Biochemist: The target is a bacterial DUF7674 domain-containing protein.

Target sequence: MFDVLLEVDPTFQPVWDAFADKWRDQTELPLYLALGDLARHVIGKLEGGQVRELQHIFAVVERWLADGDELVREATTIGLLEDLQNRNFHKTTSPDQLKQWLGPRSAAQWIEVERFWSGQIAKA

Starting binder: RLEEEERYYEKFFGEFDRVFINTVNSSNKSLEEKIDALEYLKGKVDIKMERYTKLGILLLKQEKAAQ

Backbone model:
């Protein structure tokens, strides 16, 4: 899962190394926590203007949704896409700015997650 | 419906519980490292708990509107 991501975006390697070190005492690395750290990495790239890597990252995310098993697809949705839509993680950007890099499966899942946020946001 | 969405979060909360217990009981972390790891975990769970409860409220509002 993450081997392909590290291949297309070497700048994630330091984030991955710190994560793997932090959780080396686990029998298996925590998938949902790793995807949360990836979400922060992606938002950081967006805010830093490093958008070239975003194209490659989201191509990998699209492959996870197409070829992954049910666990991988569920984790991608609630672990990664849900966090990318959390406005509290965005300092100078918004979730809408990420839509341009979403493949067809990612865009469908993004809309499902967005529907739930929109219901919450509609109340002020 | 709500049961299907609850299943998605069950796997997240299952992972959280496993990581929490293993961290508290770890012989490979100092006390300071355990505290840091639990603070990290608290941040992650707070976010997902907020999303989970808002999802439940949304689904109940949709049910109410269909009445």
């Amino acid at each position: 899962m993450f081997d392909v991501l590290l291949e297309v975006d070497p700048t994630f390697q330091p984030v991955w190394d710190a994560f793997a070190d932090k959780w080396r005492d686990q029998t298996e690395l925590p998938l949902y926590l790793a995807l949360g750290d990836l979400a922060r990495h992606v938002i950081g790239k967006l805010e830093g203007g490093q958008v070239r890597e975003l194209q490659h990252i989201f191509a990998v995310v699209e492959r996870w949704l197409a070829d992954g098993d049910e666990l991988v697809r569920e984790a991608t949705t609630i672990g990664l896409l849900e966090d990318l839509q959390n406005r509290n993680f965005h300092k100078t950007t918004s979730p809408d700015q990420l839509k341009q890099w979403l493949g067809p499966r990612s865009a469908a899942q993004w809309i499902e997650v967005e529907r739930f946020w929109s219901g919450q946001i509609a109340k002020a | 419906r709500l049961e299907e969405e609850e299943r998605y979060y069950e796997k997240f909360f299952g992972e959280f519980d496993r990581v929490f217990i293993n961290t508290v009981n770890s012989s490979n972390k100092s006390l300071e490292e355990k505290i840091d790891a639990l603070e990290y975990l608290k941040g992650k769970v707070d976010i997902k708990m907020e999303r989970y409860t808002k999802l439940g409220i949304l689904l109940l509002k949709q049910e109410k509107a269909a009445q």

All structures and binding effects here are computed predictions, not laboratory measurements.

The first round is R1S+F12I+L55V. Binder R1 has no steady partner, F12 rests against target Y32, and L55 grazes target Q120. What happens?

Structural biologist: The trio is predicted to boost binding and becomes the current lead. S1 brushes target F116, I12 contacts target Y32 and I78, and V55 meets target W117. Broader hydrophobic contact may help, though no single edit can take credit.

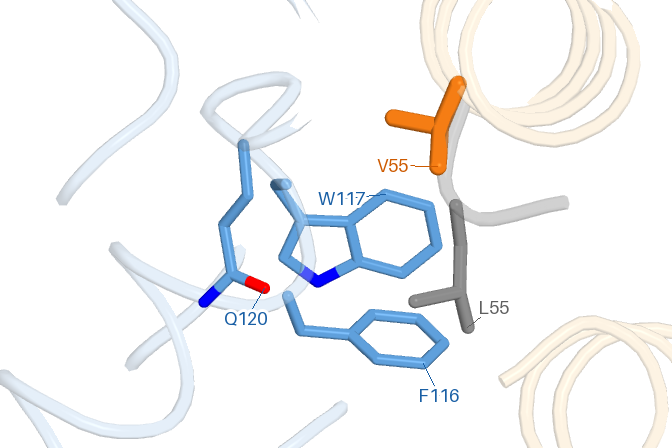
L55V near target F116, W117 and Q120, with the old side chain gray, the new orange and target residues blue. Only one of the repeated predictions is pictured each time, with dashes for its possible hydrogen bonds; the discussion ignores those that don't recur across predictions.

Biochemist: What about I12Y, where isoleucine lies against target Y32 and I78?

Structural biologist: It is predicted to diminish binding, so I12 stays. Tyrosine keeps both partners, but binder F16 loses target L33. The larger ring probably disturbs nearby packing.

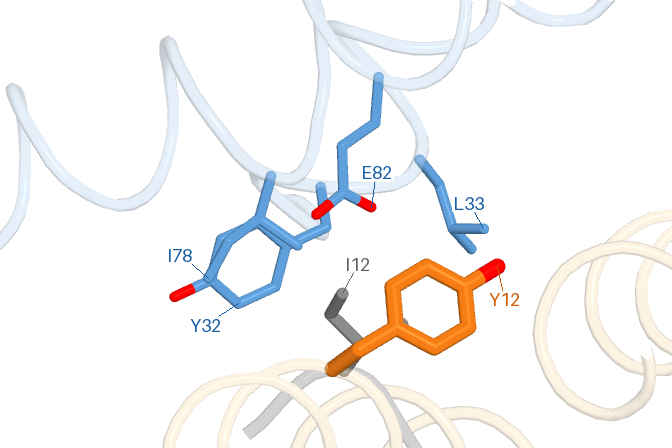
I12Y among target Y32, L33, I78 and E82.

Biochemist: Next is E33L+K48A+L59Y. Binder E33 forms a salt bridge with target R24, K48 with target E82 and D83, and L59 grazes target I121.

Structural biologist: The set is predicted to diminish binding and is dropped. None of the new side chains finds a steady partner, and the lost salt bridges are the likely cost.

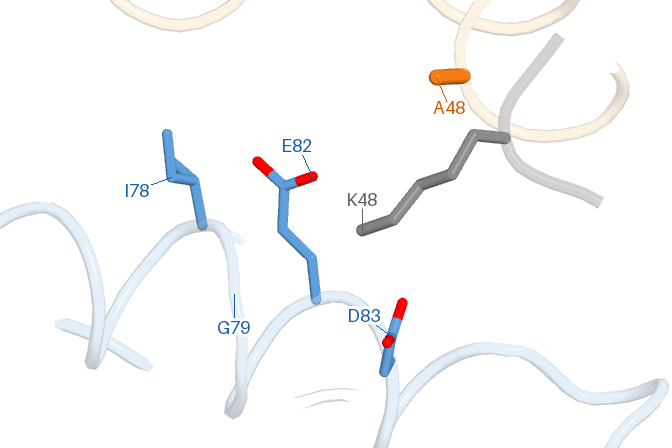
K48A beside target I78, G79, E82 and D83.

Biochemist: Binder T23 only skims target W23 and Q26. How does T23F fare?

Structural biologist: It is predicted to diminish binding sharply, so T23 remains. No reliable bound arrangement emerges, leaving no contacts to interpret. Perhaps the ring lacks room.

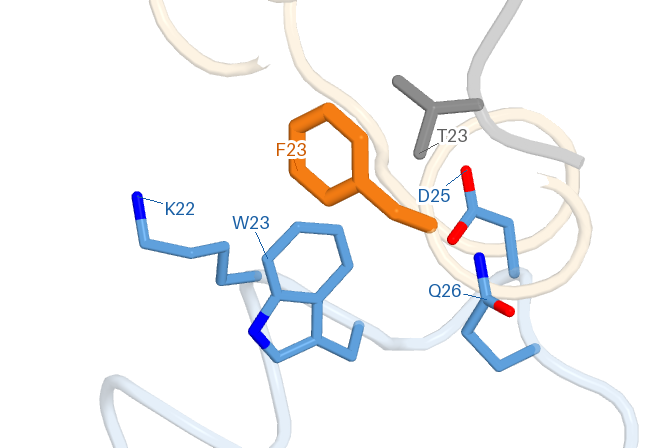
T23F overlaid on the earlier pose, near target K22, W23, D25 and Q26.

Biochemist: And L2F+E5L+L58K? Binder L2 has no stable contact, E5 touches target F116, and L58 sits against target G119 and I121.

Structural biologist: Predicted binding is about the same, and the current lead stands. F2 remains unengaged, L5 keeps target F116, and K58 merely brushes target W117. Gains and losses could be cancelling.

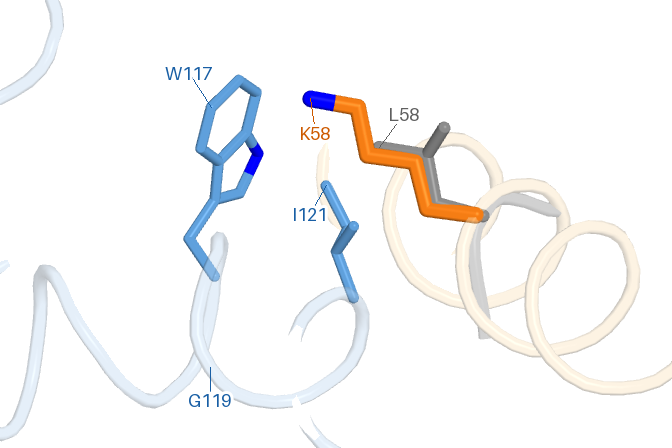
L58K near target W117, G119 and I121.

Biochemist: In E4W+N28E+L58V, binder E4 starts out grazing target F116, N28 has a backbone hydrogen bond with target R24, and L58 contacts target G119 and I121.

Structural biologist: Together they are predicted to boost binding, and all three carry forward. W4 spreads across target T77, I78, V113 and F116, E28 meets target D25, and V58 has no steady partner. Tryptophan covering a largely nonpolar patch is a plausible reason, though it isn't isolated.

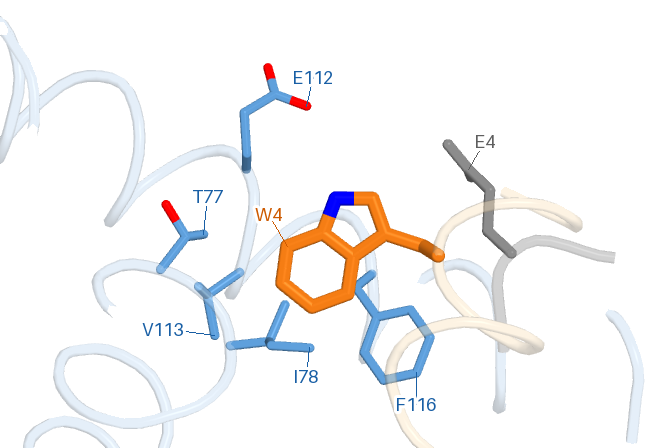
E4W with target T77, I78, E112, V113 and F116.

Biochemist: Binder E28 now leans on target D25. What does reverting it with E28N do?

Structural biologist: It leaves predicted binding essentially unchanged, so E28 stays. N28 recovers the backbone hydrogen bond with target R24. That suggests the previous gain came mainly from the other two edits.

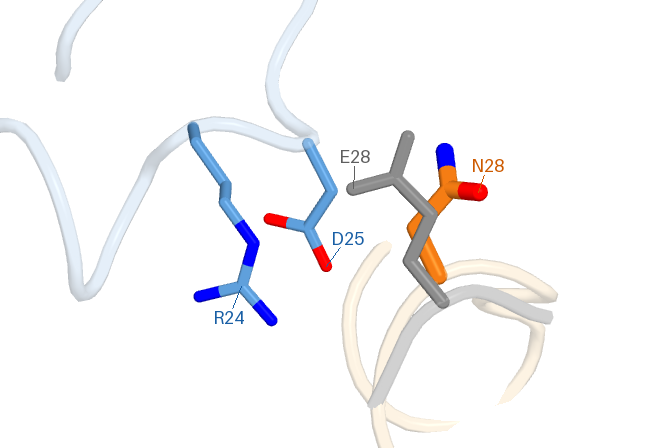
E28N beside target R24 and D25.

Biochemist: How about E33Y+D36P+Y52F? Binder E33 and D36 pair with target R24 and K22 respectively, while Y52 rests on target W117.

Structural biologist: This combination is predicted to diminish binding greatly and is discarded. The binder cannot be placed with confidence. Proline may disrupt its second helix, and two acidic partners disappear, but those effects can't be separated.

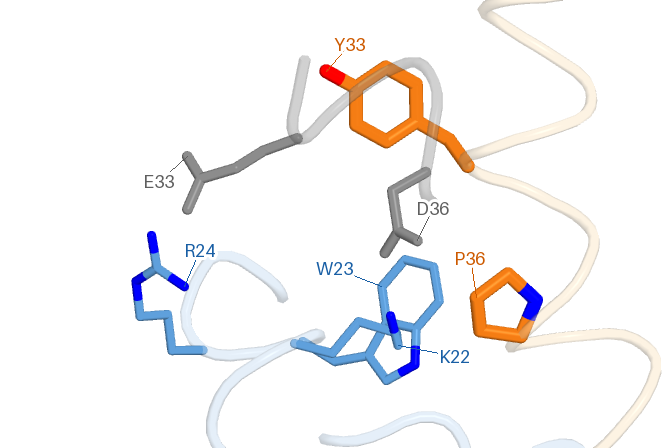
E33Y+D36P overlaid on the earlier pose, near target K22, W23 and R24.

Biochemist: Then comes L2H+L41M+R51N. Binder L2 is unengaged and L41 touches target L33. R51 has a salt bridge to target E82, hydrogen bonds to that residue's backbone and target Q85, and packing against target Q85, N86 and W117.

Structural biologist: The edits are predicted to diminish binding, so none is kept. H2 grazes target K123, M41 shifts to target W23, and N51 holds nothing steadily. Asparagine is probably too short to replace arginine's network, and lacks its charge.

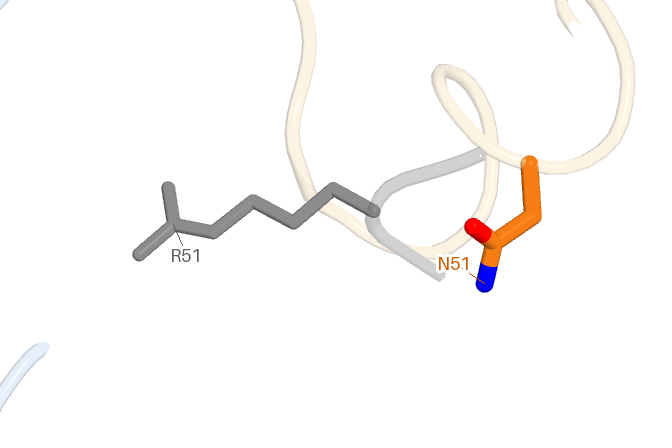
R51N, with the old binder overlaid on the new pose and no target residue close enough to draw.

Biochemist: What of I12V+K29R+K48H? Binder I12 contacts target Y32 and I78. K29 pairs with target D25 and hydrogen-bonds to target K22's backbone, and K48 pairs with target E82 and D83.

Structural biologist: The current lead holds, as these are predicted to diminish binding. R29 preserves lysine's contacts and adds target R24, but V12 loses target I78 and H48 only skims target D83. The shorter valine and mostly uncharged histidine seem the likelier causes.

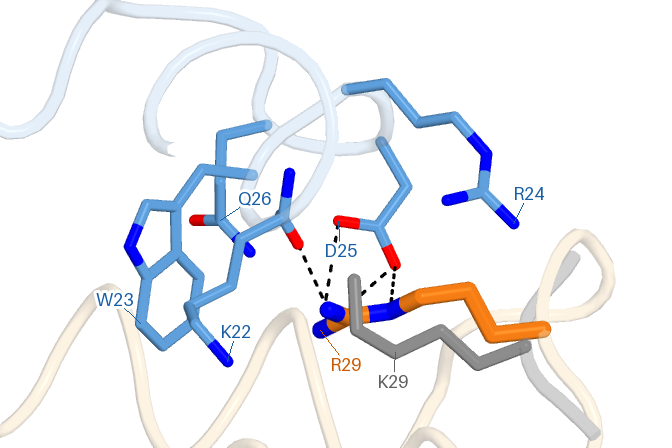
K29R alongside target K22 through Q26.

Biochemist: Consider R7Y+Y8R+K44E. Binder R7 forms salt bridges with target E70 and E74, and Y8 lies against target E82, F116 and W117. K44 touches target L33 and pairs with target D37.

Structural biologist: Predicted binding hardly moves, and the edits aren't adopted. Y7 hydrogen-bonds to target E74, R8 pairs with target E82, and E44 with target R40. These may offset binder W4 losing target V113 and F116.

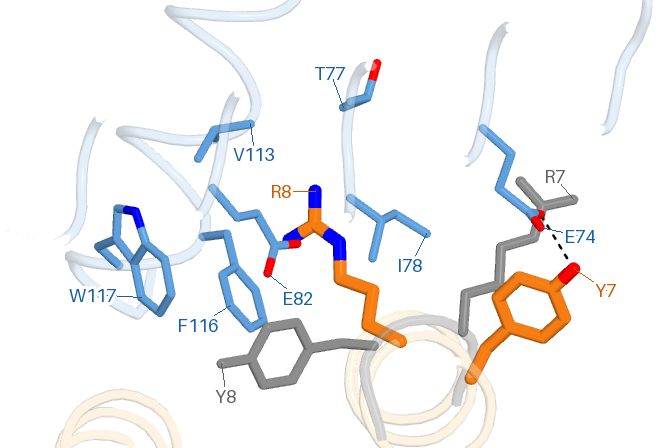
R7Y+Y8R amid target E74, I78, E82, F116 and W117.

Biochemist: And Y9F+E28F+Y40Q? Binder Y9 hydrogen-bonds to target Q120, and E28 touches target D25. Y40 nestles among target K22, W23, L33 and D37, hydrogen-bonding to the aspartate.

Structural biologist: They are predicted to diminish binding and are set aside. F9 has no steady contact, F28 keeps target D25, and Q40 retains only target K22. Losing Y40's ring probably matters, though Y9's missing hydroxyl could contribute.

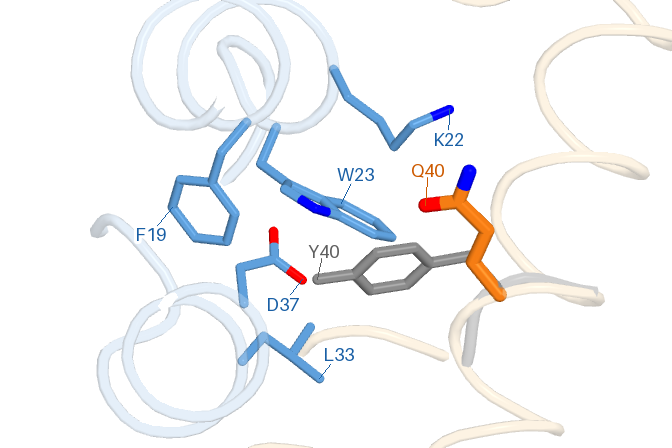
Y40Q among target F19, K22, W23, L33 and D37.

Biochemist: In the binder's loop, S26 hydrogen-bonds to target D25. What does S26T do?

Structural biologist: No real change in binding is predicted, so serine stays. Threonine makes the same bond, and its extra methyl apparently adds little.

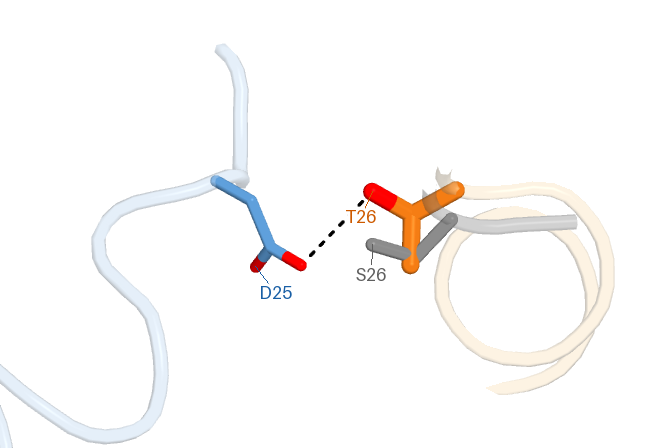
S26T next to target D25.

Biochemist: Next is I12S+F16M+D36N. Binder I12 sits on target Y32 and I78, F16 on target L33, and D36 pairs with target K22.

Structural biologist: This round is predicted to diminish binding and isn't carried forward. M16 still reaches target L33, but S12 only brushes target Y32, and N36 loses the salt bridge. Reduced hydrophobic burial and the missing charge may both count.

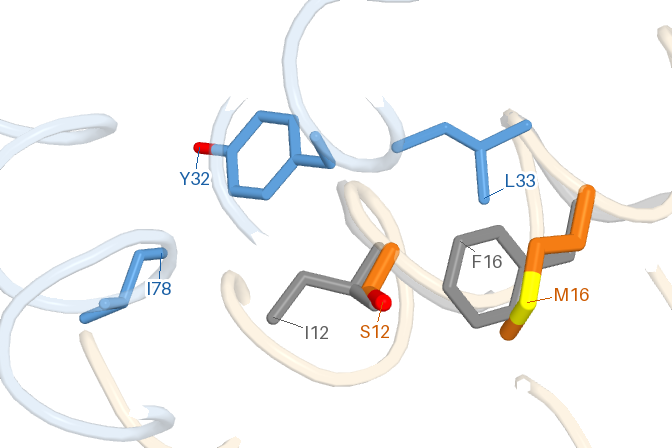
I12S+F16M near target Y32, L33 and I78.

Biochemist: What about E5L alone? Binder E5 currently touches target F116 and Q120, with a hydrogen bond to the latter.

Structural biologist: Here it is predicted to boost binding, and it joins the current lead. L5 settles against target W117, while binder Y8 regains target I78 as W4 loses it. Leucine plausibly suits this aromatic surface. Its earlier neutral showing came with companion edits and without W4, so context may matter.

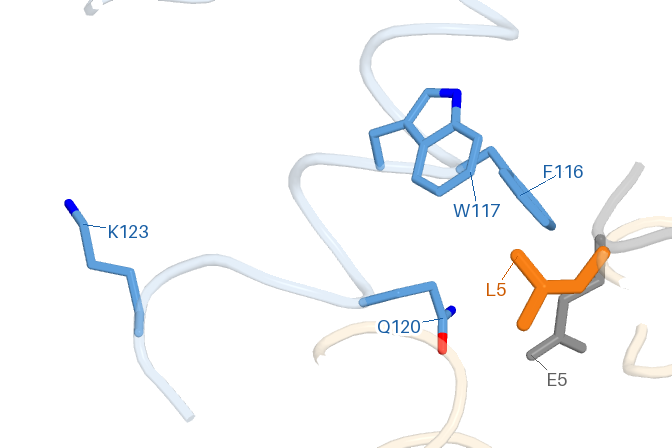
E5L near target F116, W117, Q120 and K123.

Biochemist: Now E15L+K44N+R51H. Binder E15 lies against target P30, L31 and Y32 and hydrogen-bonds to the backbone of target L31, Y32 and L33. K44 contacts target L33 and D37, near target R40's like charge. R51 engages target E82's backbone and W117.

Structural biologist: These are predicted to diminish binding severely, and are dropped. L15 still touches target P30 and Y32 but loses the backbone bonds. N44 trades its salt bridge for a hydrogen bond to target R40, and H51 rests on target E82 and W117 without a hydrogen bond. Losing glutamate's backbone anchor is a likely cause, though not separable from the rest.

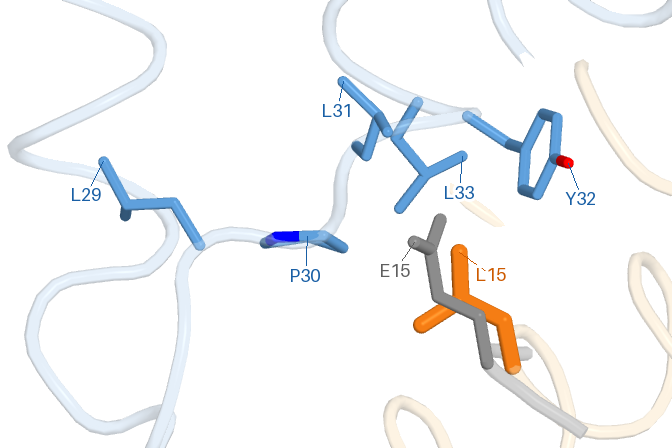
E15L alongside target L29 through L33.

Biochemist: Binder V55 contacts target W117, Q120 and I121. What happens with V55L, restoring the starting residue?

Structural biologist: Leucine is predicted to boost binding and enters the current lead. It lies against target F116 and W117, probably helped by its longer reach. So the first round may have succeeded despite L55V, although the surroundings have since changed.

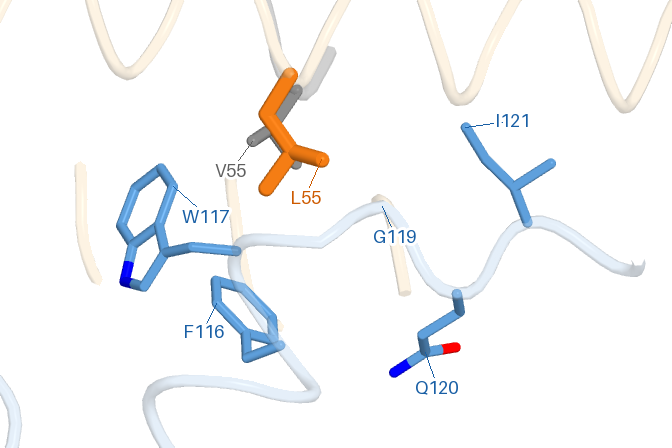
V55L with target F116, W117, G119, Q120 and I121.

Biochemist: And R7G+N22Y+L59Y? Binder R7 pairs with target E74, N22 hydrogen-bonds to target Q26, and L59 grazes target G119.

Structural biologist: The set is predicted to diminish binding drastically and is rejected. Without a dependable modelled complex, contacts can't explain it. Glycine might loosen the first helix, or Y22 might crowd the target's loop.

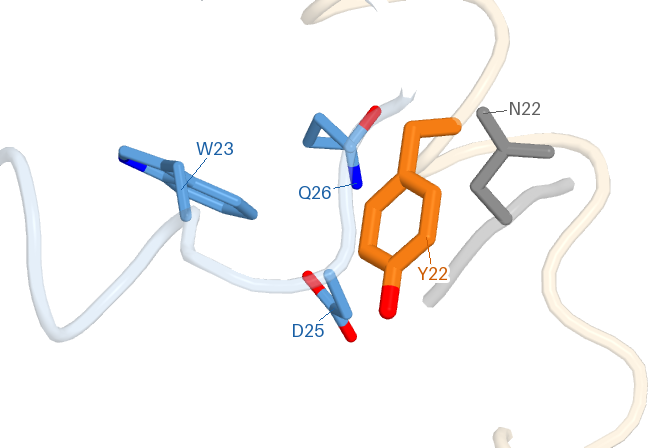
N22Y overlaid on the earlier pose, near target W23, D25 and Q26.

Biochemist: Which design is best overall?

Structural biologist: The one carrying R1S+E4W+E5L+F12I+N28E+L58V, which together are predicted to boost binding greatly over the start, with a confidently modelled interface.

Final binder: SLEWLERYYEKIFGEFDRVFINTVNSSEKSLEEKIDALEYLKGKVDIKMERYTKLGIVLLKQEKAAQ

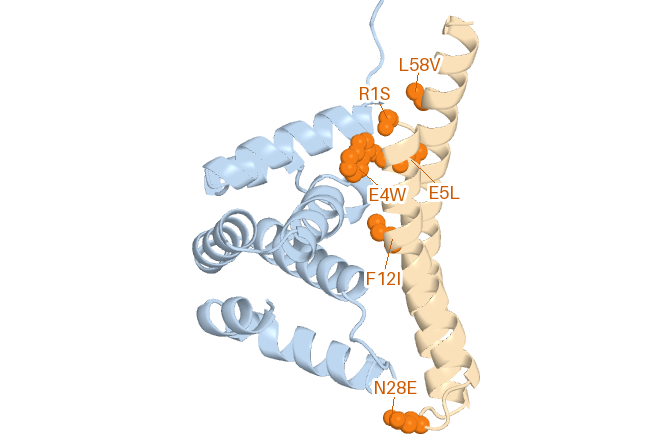
The final complex, with the target pale blue, the binder pale orange and side chains differing from the start as orange spheres.

Biochemist: So what does this target want from a binder?

Structural biologist: The predictions favor hydrophobic cover for target F116 and W117, supplied by binder W4, L5, Y8, Y52 and L55, with the two leucines supported by single edits. They favor isoleucine at binder position 12 against target Y32 and I78, and keeping binder V19 and Y40 against target W23 and L33.

Among polar contacts, where the evidence comes from grouped edits, they favor binder E15 gripping the backbone of target L31 through L33, acidic E33 and D36 facing target R24 and K22, and long, basic K48 and R51 around target E82. Binder loop positions 26 and 28 tolerate modest polar swaps.

They disfavor tyrosine at binder position 12 and phenylalanine at 23 and, less certainly, shrinking position 12 or 40, removing salt bridges without replacement, and putting proline or glycine into the helices.